The target is an EVE domain-containing protein from Chloroflexota.

Target sequence: MPTPGIKLVRAGWNDDAIIGFSDRGAARWHDSLPPGTRMLVYETTSKPKGSTAKGAKAIVGEVEVTGTFEEGEQLRAPGEDHDRLLPVKTVIRRNDANPVPLERVREIIDDPKWPRMGETWKPLTETQYRELVQLLRGE

Starting nanobody binder, numbered sequentially along the chain: QVQLQESGGGLVQPGGSLRLSCAASGTPVSKLLLGWYRQAPGKERELVASIFRLGTINYAESVEGRFTISRDNVKNTLYLQMNSLKPEDTAMYYCRDILRNSWGQGTQVTVSS

Predicted starting complex, target first:
Amino acid sequence: MPTPGIKLVRAGWNDDAIIGFSDRGAARWHDSLPPGTRMLVYETTSKPKGSTAKGAKAIVGEVEVTGTFEEGEQLRAPGEDHDRLLPVKTVIRRNDANPVPLERVREIIDDPKWPRMGETWKPLTETQYRELVQLLRGE
Amino acid sequence: QVQLQESGGGLVQPGGSLRLSCAASGTPVSKLLLGWYRQAPGKERELVASIFRLGTINYAESVEGRFTISRDNVKNTLYLQMNSLKPEDTAMYYCRDILRNSWGQGTQVTVSS
Repeated sequence: MPTPGIKLVRAGWNDDAIIGFSDRGAARWHDSLPPGTRMLVYETTSKPKGSTAKGAKAIVGEVEVTGTFEEGEQLRAPGEDHDRLLPVKTVIRRNDANPVPLERVREIIDDPKWPRMGETWKPLTETQYRELVQLLRGE
Repeated sequence: QVQLQESGGGLVQPGGSLRLSCAASGTPVSKLLLGWYRQAPGKERELVASIFRLGTINYAESVEGRFTISRDNVKNTLYLQMNSLKPEDTAMYYCRDILRNSWGQGTQVTVSS
């Protein structure tokens, strides 16, 4: 079974069909993210250019990987930056979730300094994953 | 750049079928990341079905087994075949170019006896 993890996303995430990675992030993790991988979605306070969204600083949902990385630039105008995109489906929608705040996440993963700059994927043990999902579902 | 135009909505009885079309221009549909979304009155837009460039297809749980997304590269058109329609499927339906965040104008589907 694929190793689950936490994926960091920028403010304004809302049950989209994709999870984005930088080219370097995709190259680093592509072998670790096969279809069936469960991702707990952690929304940071970082926002896309021009966005007014306020980030949750919490795990706000869960998605499941449904395909392999695709290159987004083939779907964009020439000269735009390359992105890598991972097809996903929603497992726990934001509106059905009990957000798991940063402080609680740090406690469960036993890392008081998480998240770290430049790392947007955090693999979880099965125990860490089950505890976080239980909180996200309100159980 | 990408222009999307939905059609095929209408009034249909429960249990009926309808096929929505989304004609694309400016870029081949085979190179787009496309989705059908719907919005009922007073509710947020929700993803109904998506189709990725490499062929991955996803459905919302509420429509799986009843709706089928497909594309026709010759006509440059995205389709949503909707079978076994229910009153709760009543909504404005939109196609979306997910990467460019471009939306069509929408087509109304009303399921009522």

All structures and outcomes below are predictions from computation, and none has been checked by experiment.

## Round 1

With F52->M and R96->E, the binder underperforms the starting design in silico by a wide margin. No reliable binding mode emerges. In the starting design, F52 in CDR2 lies against target A17, I18, E70 and P87, while R96 in CDR3 forms a salt bridge with target D16. Methionine gives up the flat ring and glutamate would put like charges together, so either could be responsible.

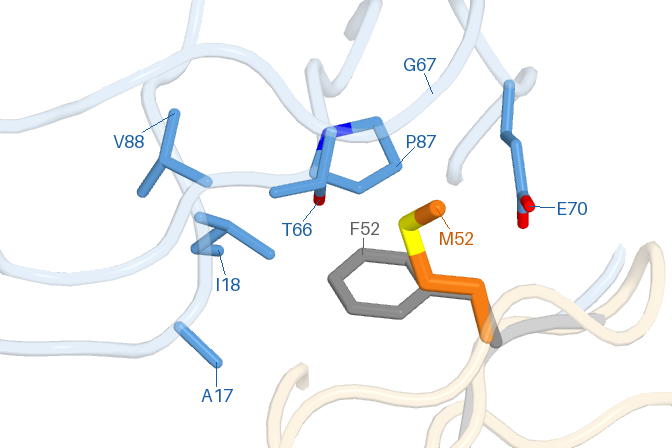
F52->M near target A17, I18, E70 and P87, with the variant overlaid on the earlier pose, the old side chain gray, the new one orange and target residues blue. In every panel, a dashed line is a polar contact in that particular model; only those that persist from model to model count as bonds in the text.

## Round 2

F52->V with R53->Q also underperforms heavily in silico, and the complex cannot be modelled with confidence. Binder R53 hydrogen-bonds to target E70 through its backbone, which glutamine could in principle still do. The likelier cause is that valine is too short to cover the surface under the F52 ring.

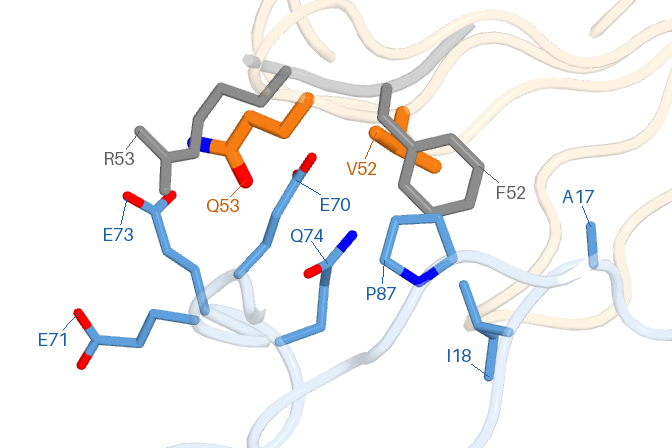
F52->V and R53->Q beside target A17, I18, E70 and P87.

## Round 3

A variant carrying K31->R, L33->F, F52->N and I98->L falls far below the incumbent in silico. Its placement is unresolved. In the incumbent's CDR1, K31 has no lasting contact and L33 only grazes target I18 and L85, whereas F52 and I98 both rest on target A17 and I18. Polar asparagine plausibly suits that nonpolar patch poorly, though its effect is not isolated.

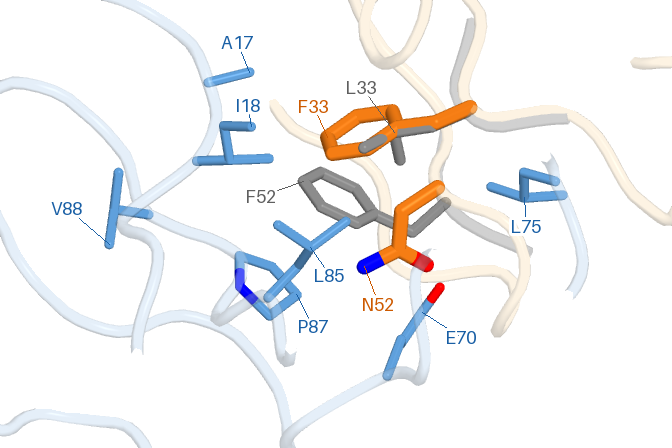
F52->N and L33->F, overlaid on the earlier pose, near target A17, I18, L85 and P87.

## Round 4

The mutations F52->L, T56->V and I98->L lead to severe underperformance in silico. Again no dependable pose is found. All three preserve or add nonpolar character, at positions facing target A17 and I18 or, for binder T56, target T66 and P87. This suggests that side-chain shape, or the threonine hydroxyl, matters beyond hydrophobicity.

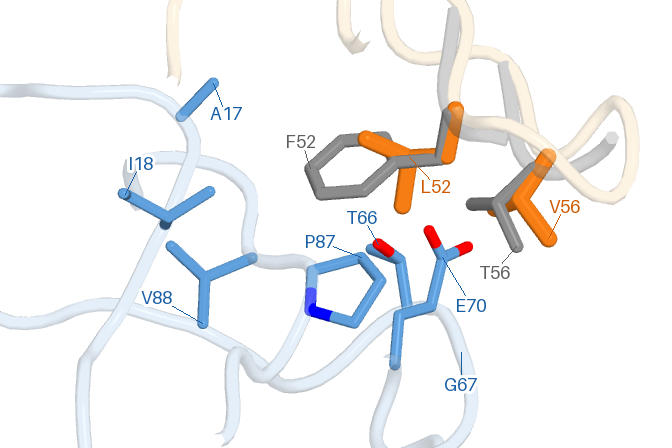
F52->L and T56->V, overlaid on the earlier pose, near target I18, T66, E70 and P87.

## Round 5

Together, K31->I, L32->R, L54->R and L99->R underperform the incumbent in silico. Binder positions 31 and 32 make no persistent contact before or after. L54 lies against target E70 and hydrogen-bonds to it through the backbone, but R54 only leans on E71. In CDR3, R99 exchanges the target leucines L75 and L85 for Q74. Binder T56 also leaves target P87, and binder R100 leaves L75. The lost nonpolar packing and hydrogen bond probably account for the decline.

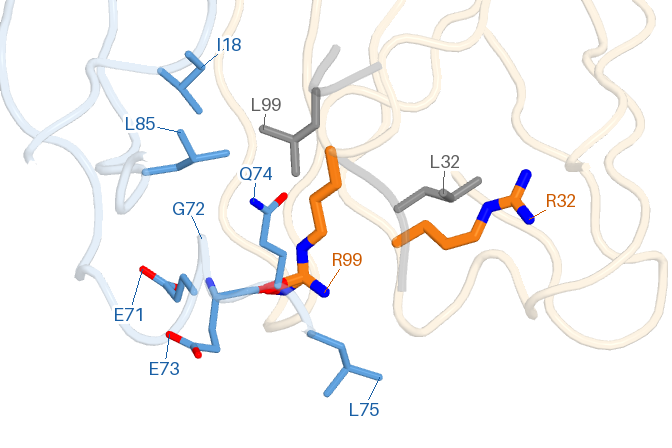
L99->R and L32->R with target Q74, L75 and L85.

## Round 6

The combination K31->Q, L32->R, R53->Y and I98->T underperforms sharply in silico and yields no trustworthy complex. The two CDR1 positions have no stable contacts to lose. Suspicion therefore falls on the bulky tyrosine near target E70, or on the smaller, more polar threonine where I98 covers target A17 and I18.

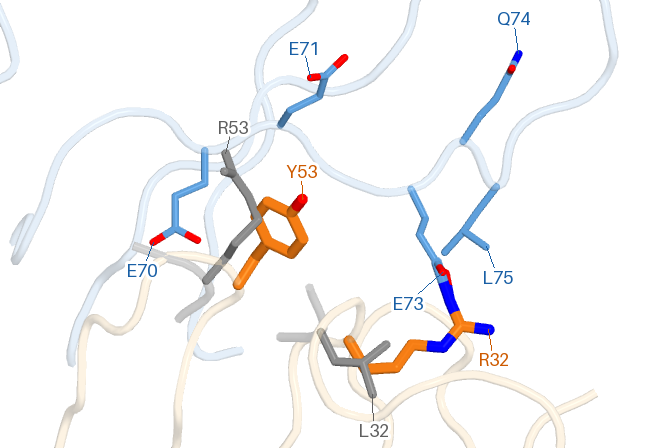
R53->Y and L32->R near target E70, E71, Q74 and L75.

## Round 7

With R53->P, L54->K and T56->R, all in CDR2, the variant outperforms the incumbent in silico and replaces it. The binder settles into a different position. Its backbone hydrogen bonds to target E70 give way to P53 resting on target L75 and K54 hydrogen-bonding to Q74. R56 trades packing on target T66 and P87 for a hydrogen bond to the T66 backbone and a salt bridge with E71.

Framework residues K43 and E44 now reach target N95, and E44 also meets target R94. Meanwhile binder F52 leaves target I18 and E70, and binder N58 loses its hydrogen bond to T66. Positive charge by an acidic stretch and a stiffer loop may both help, but no mutation can be credited alone.

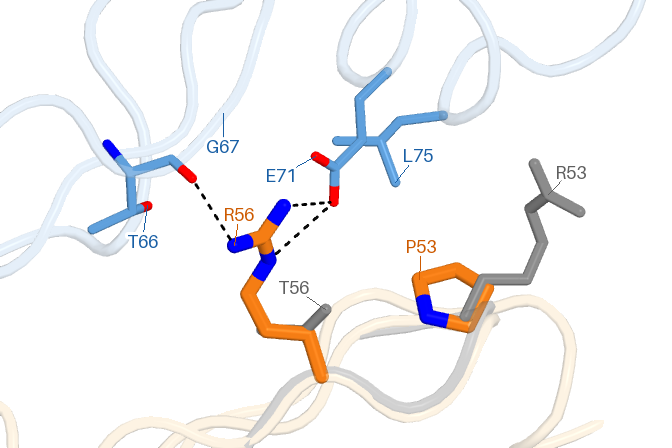
T56->R and R53->P with target T66, E71 and L75, the old binder overlaid on the new pose.

## Round 8

K54->G and L99->P outperform the incumbent in silico, and both are carried forward. G54 gives up the hydrogen bond to target Q74, so that bond appears dispensable. P99 keeps target L75 and L85 and adds I18. Around it, binder I98 gains target I18, binder L33 moves from I18 to L75, and binder R56 bonds to target T66 itself in place of its backbone. Closer nonpolar packing by CDR3 is a plausible source of the gain.

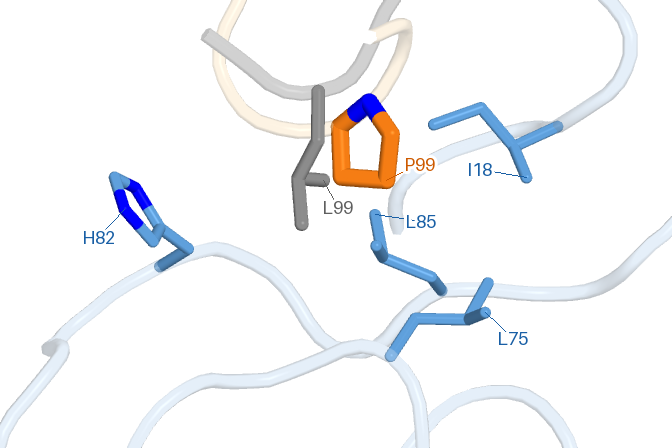
L99->P among target I18, L75, H82 and L85.

## Round 9

Introducing F52->W, N58->K, R96->A and P99->K makes the binder underperform drastically in silico. No convincing pose remains. Alanine removes the salt bridge to target D16, and K99 brings charge to target I18, L75 and L85. Tryptophan enlarges the ring that now sits on target L75 and P87, while K58 places a positive charge near target K89, which N58 just brushes. Any of these could be damaging.

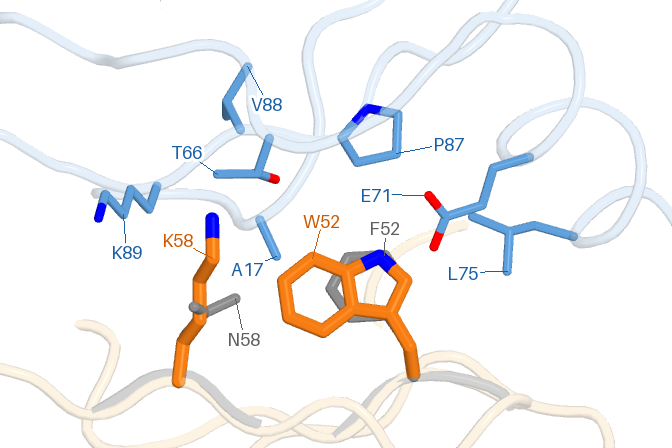
F52->W and N58->K, overlaid on the earlier pose, near target T66, L75, P87 and K89.

## Round 10

R56->N with I98->T underperforms the incumbent by a large margin in silico. The binder shifts, and N56 rests on target P87 without the arginine's bonds to T66 and E71. T98 still touches target I18, though with less nonpolar surface. Binder Y37 loses its hydrogen bond to target D16, and binder L33 leaves L75. New contacts from binder T27 and K31 to target Q74 apparently do not compensate.

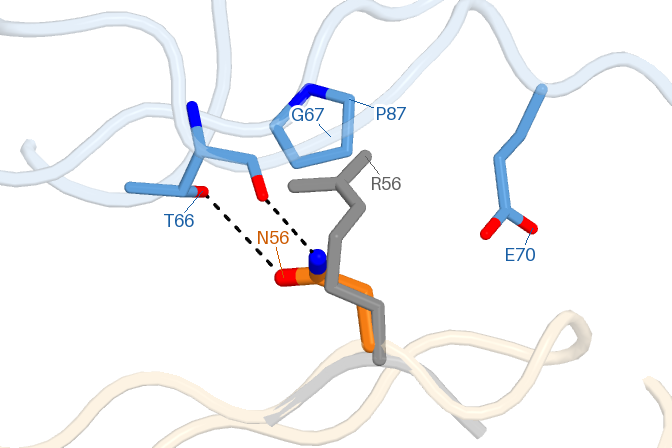
R56->N with target T66, E70 and P87, the old binder overlaid on the new pose.

## Round 11

For F52->L plus P99->R, the result in silico is steep underperformance. The binder has no well-defined placement. Leucine removes the aromatic face from target L75 and P87, and arginine replaces a compact residue nestled against target I18, L75 and L85. As in rounds 5 and 9, a long, charged side chain at binder position 99 seems ill suited to this patch.

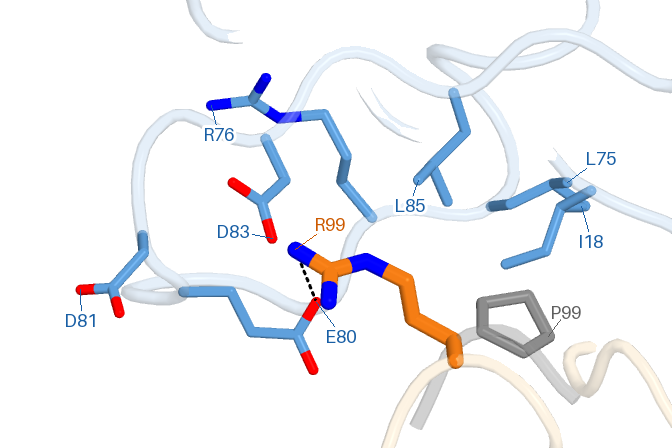
P99->R near target I18, L75, E80 and L85.

## Round 12

The pair P53->L and R100->E underperforms greatly in silico. L53 keeps target L75 and adds Q74. Binder R100 forms a salt bridge with target E80 and a hydrogen bond to the L75 backbone, whereas E100 holds no stable contact. Binder P99 also loses target I18. Repulsion from E80 is a reasonable explanation, although losing the proline's rigidity may contribute.

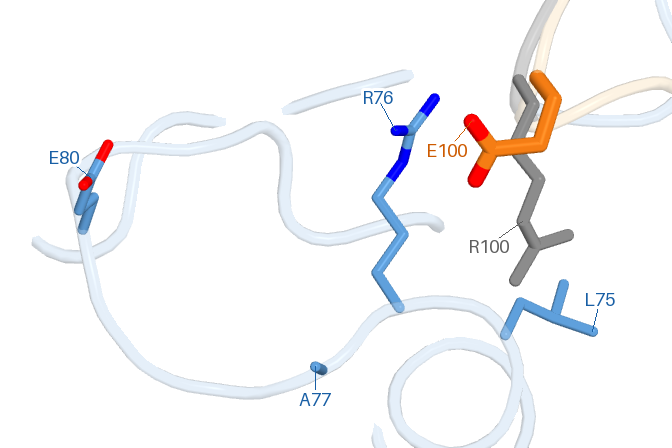
R100->E near target L75, R76, A77 and E80.

## Round 13

Combining L33->Y, S50->E, F52->L and P53->I gives a variant that underperforms markedly in silico, with no credible binding mode. Binder L33, F52 and P53 all touch target L75 in the incumbent, so their shared packing surface is reshaped at once. Glutamate also adds a charge where S50 skims target A17. The individual effects cannot be separated.

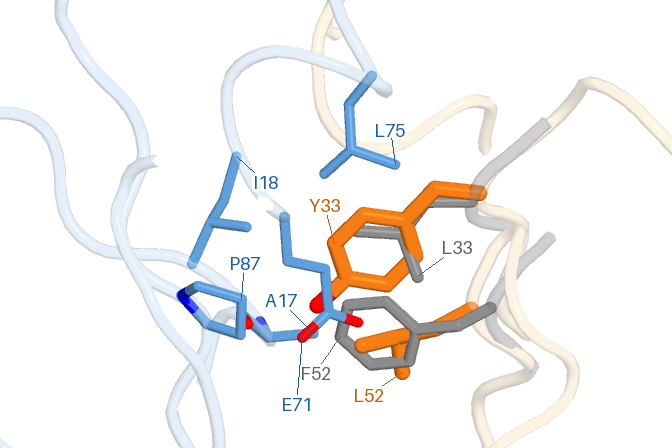
F52->L and L33->Y, overlaid on the earlier pose, near target A17, I18, L75 and P87.

## Round 14

With L33->A, R56->T, P99->A and R100->Q, the variant outperforms the incumbent in silico and takes its place. Locally, the mutations mostly remove contacts. A33 leaves target A17 and only grazes L75, A99 retains just L75, and Q100 gives up the arginine's bonds to E80 and L75. T56, the starting residue, exchanges bonds with target T66 and E71 for packing on T66 and P87.

The pose moves, however. Binder F52 regains target I18 and E70 and the G54 backbone hydrogen-bonds to E70, while binder E44 loses its backbone bond to target N95. Smaller side chains may let CDR2 seat better. The salt bridges to target E71 and E80 are evidently not essential, which suggests that round 12 involves more than a lost bridge.

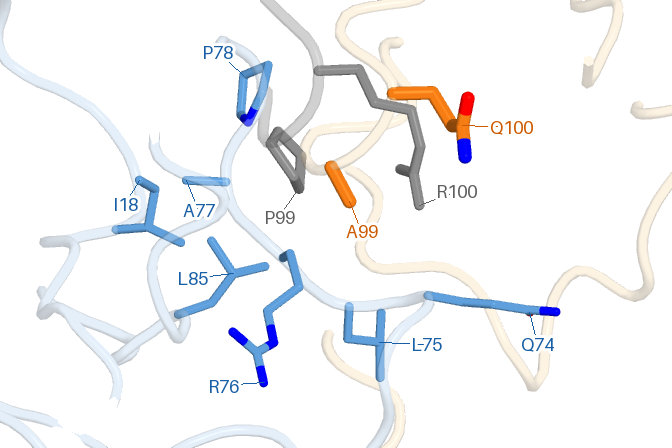
P99->A and R100->Q near target I18, L75, P78 and L85.

## Round 15

P53->R and G54->L, which restore the starting residues, underperform the incumbent in silico. R53 leaves target L75 for a salt bridge with E73 and a hydrogen bond to the E71 backbone. L54 only brushes target T68 and E70, without glycine's backbone bond, and binder T56 loses target P87. The new polar contacts seem to be worth less than the close fit of the proline-glycine pair.

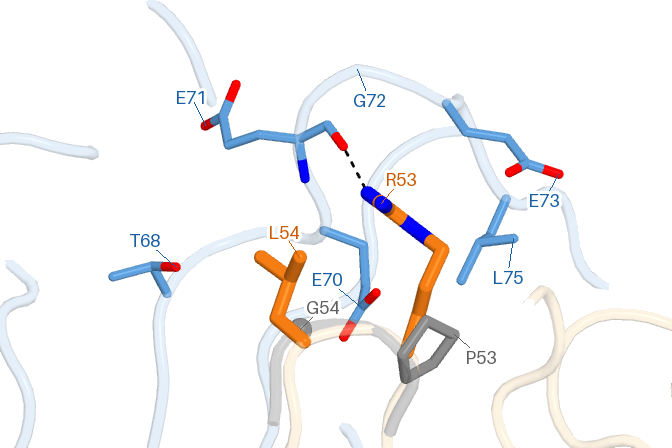
P53->R and G54->L with target T68, E70, E71, E73 and L75.

## Round 16

The variant with G54->V and A99->G underperforms in silico. V54 loses the backbone hydrogen bond to target E70, perhaps because branched valine restricts the turn. G99 has no methyl group to set against target L75 and makes only glancing contacts nearby. The salt bridge from binder E46 to target R93 also disappears, as does the contact of binder T56 with P87. Either mutation could drive this loosening.

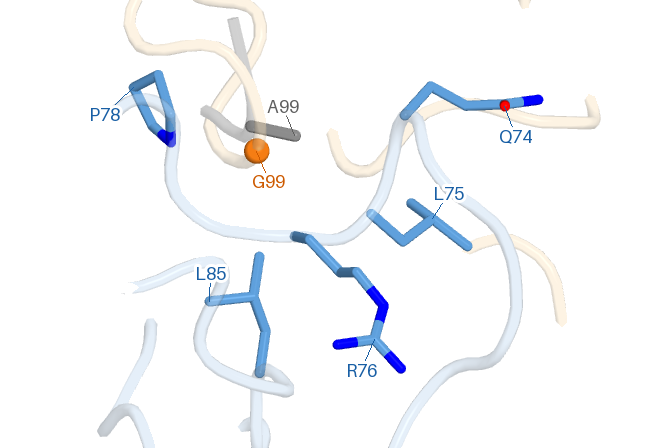
A99->G near target Q74, L75, R76, P78 and L85.

## Round 17

P53->A with T56->R underperforms the incumbent substantially in silico. No pose is predicted with confidence. Alanine removes the ring that rests on target L75, and arginine replaces the threonine lying on target T66 and P87. R56 accompanies gains in rounds 7 and 8, so it may depend on P53 or on that earlier pose.

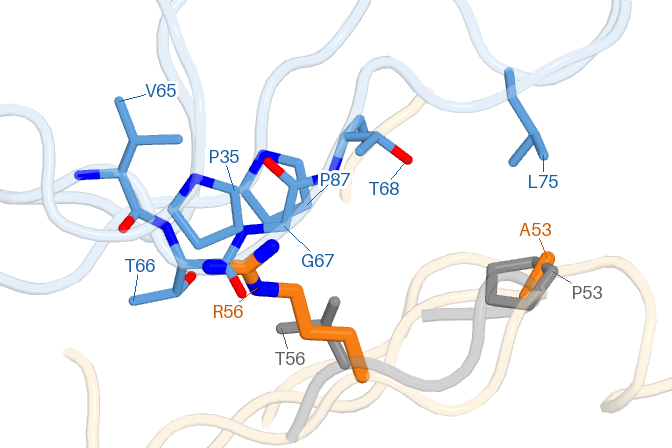
T56->R and P53->A, overlaid on the earlier pose, near target T66, L75 and P87.

## Final design

The best design comes from round 14. It far outperforms the start in silico and has a confidently predicted interface. Its net mutations are L33->A, R53->P, L54->G, L99->A and R100->Q.

Final sequence: QVQLQESGGGLVQPGGSLRLSCAASGTPVSKLALGWYRQAPGKERELVASIFPGGTINYAESVEGRFTISRDNVKNTLYLQMNSLKPEDTAMYYCRDIAQNSWGQGTQVTVSS

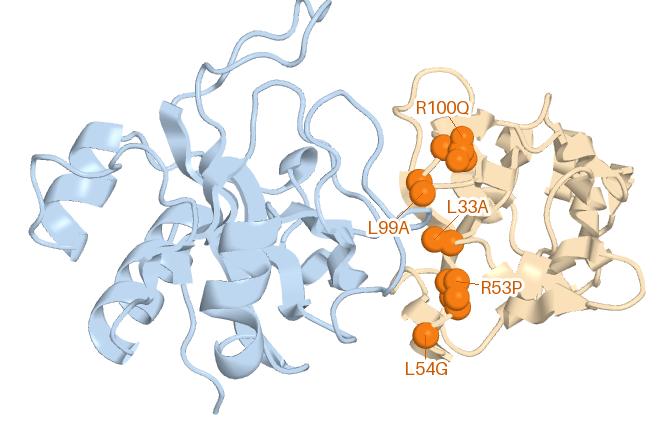
The final complex, with the target pale blue, the binder pale orange and side chains that differ from the start as orange spheres.

The predictions favor a binder that covers target A17, I18, L75 and P87 with well-fitted nonpolar groups. Phenylalanine at binder position 52 and isoleucine at 98 supply much of that cover, and every variant replacing either fares far worse, though always alongside other mutations. The favored CDR2 has proline at 53 on target L75, glycine at 54 bonding to E70, and threonine at 56 on T66 and P87. Position 99 is best served by a compact nonpolar residue against target L75, and alanine suffices at 33.

Polar contacts complete the modelled interface. Binder R96 and Y37 engage target D16, binder E46 pairs with target R93, and binder N58 hydrogen-bonds to target T66. Binder L47 adds packing on target D16 and A17, and binder N101 on P78.

The predictions argue against removing the positive charge at binder position 96, placing lysine, arginine or glycine at 99, or putting an acid at 100. In the final pose they also disfavor leucine or valine at 54. Overall, they favor a close fit of CDR2 and CDR3 over extra salt bridges to target E71, E73 or E80.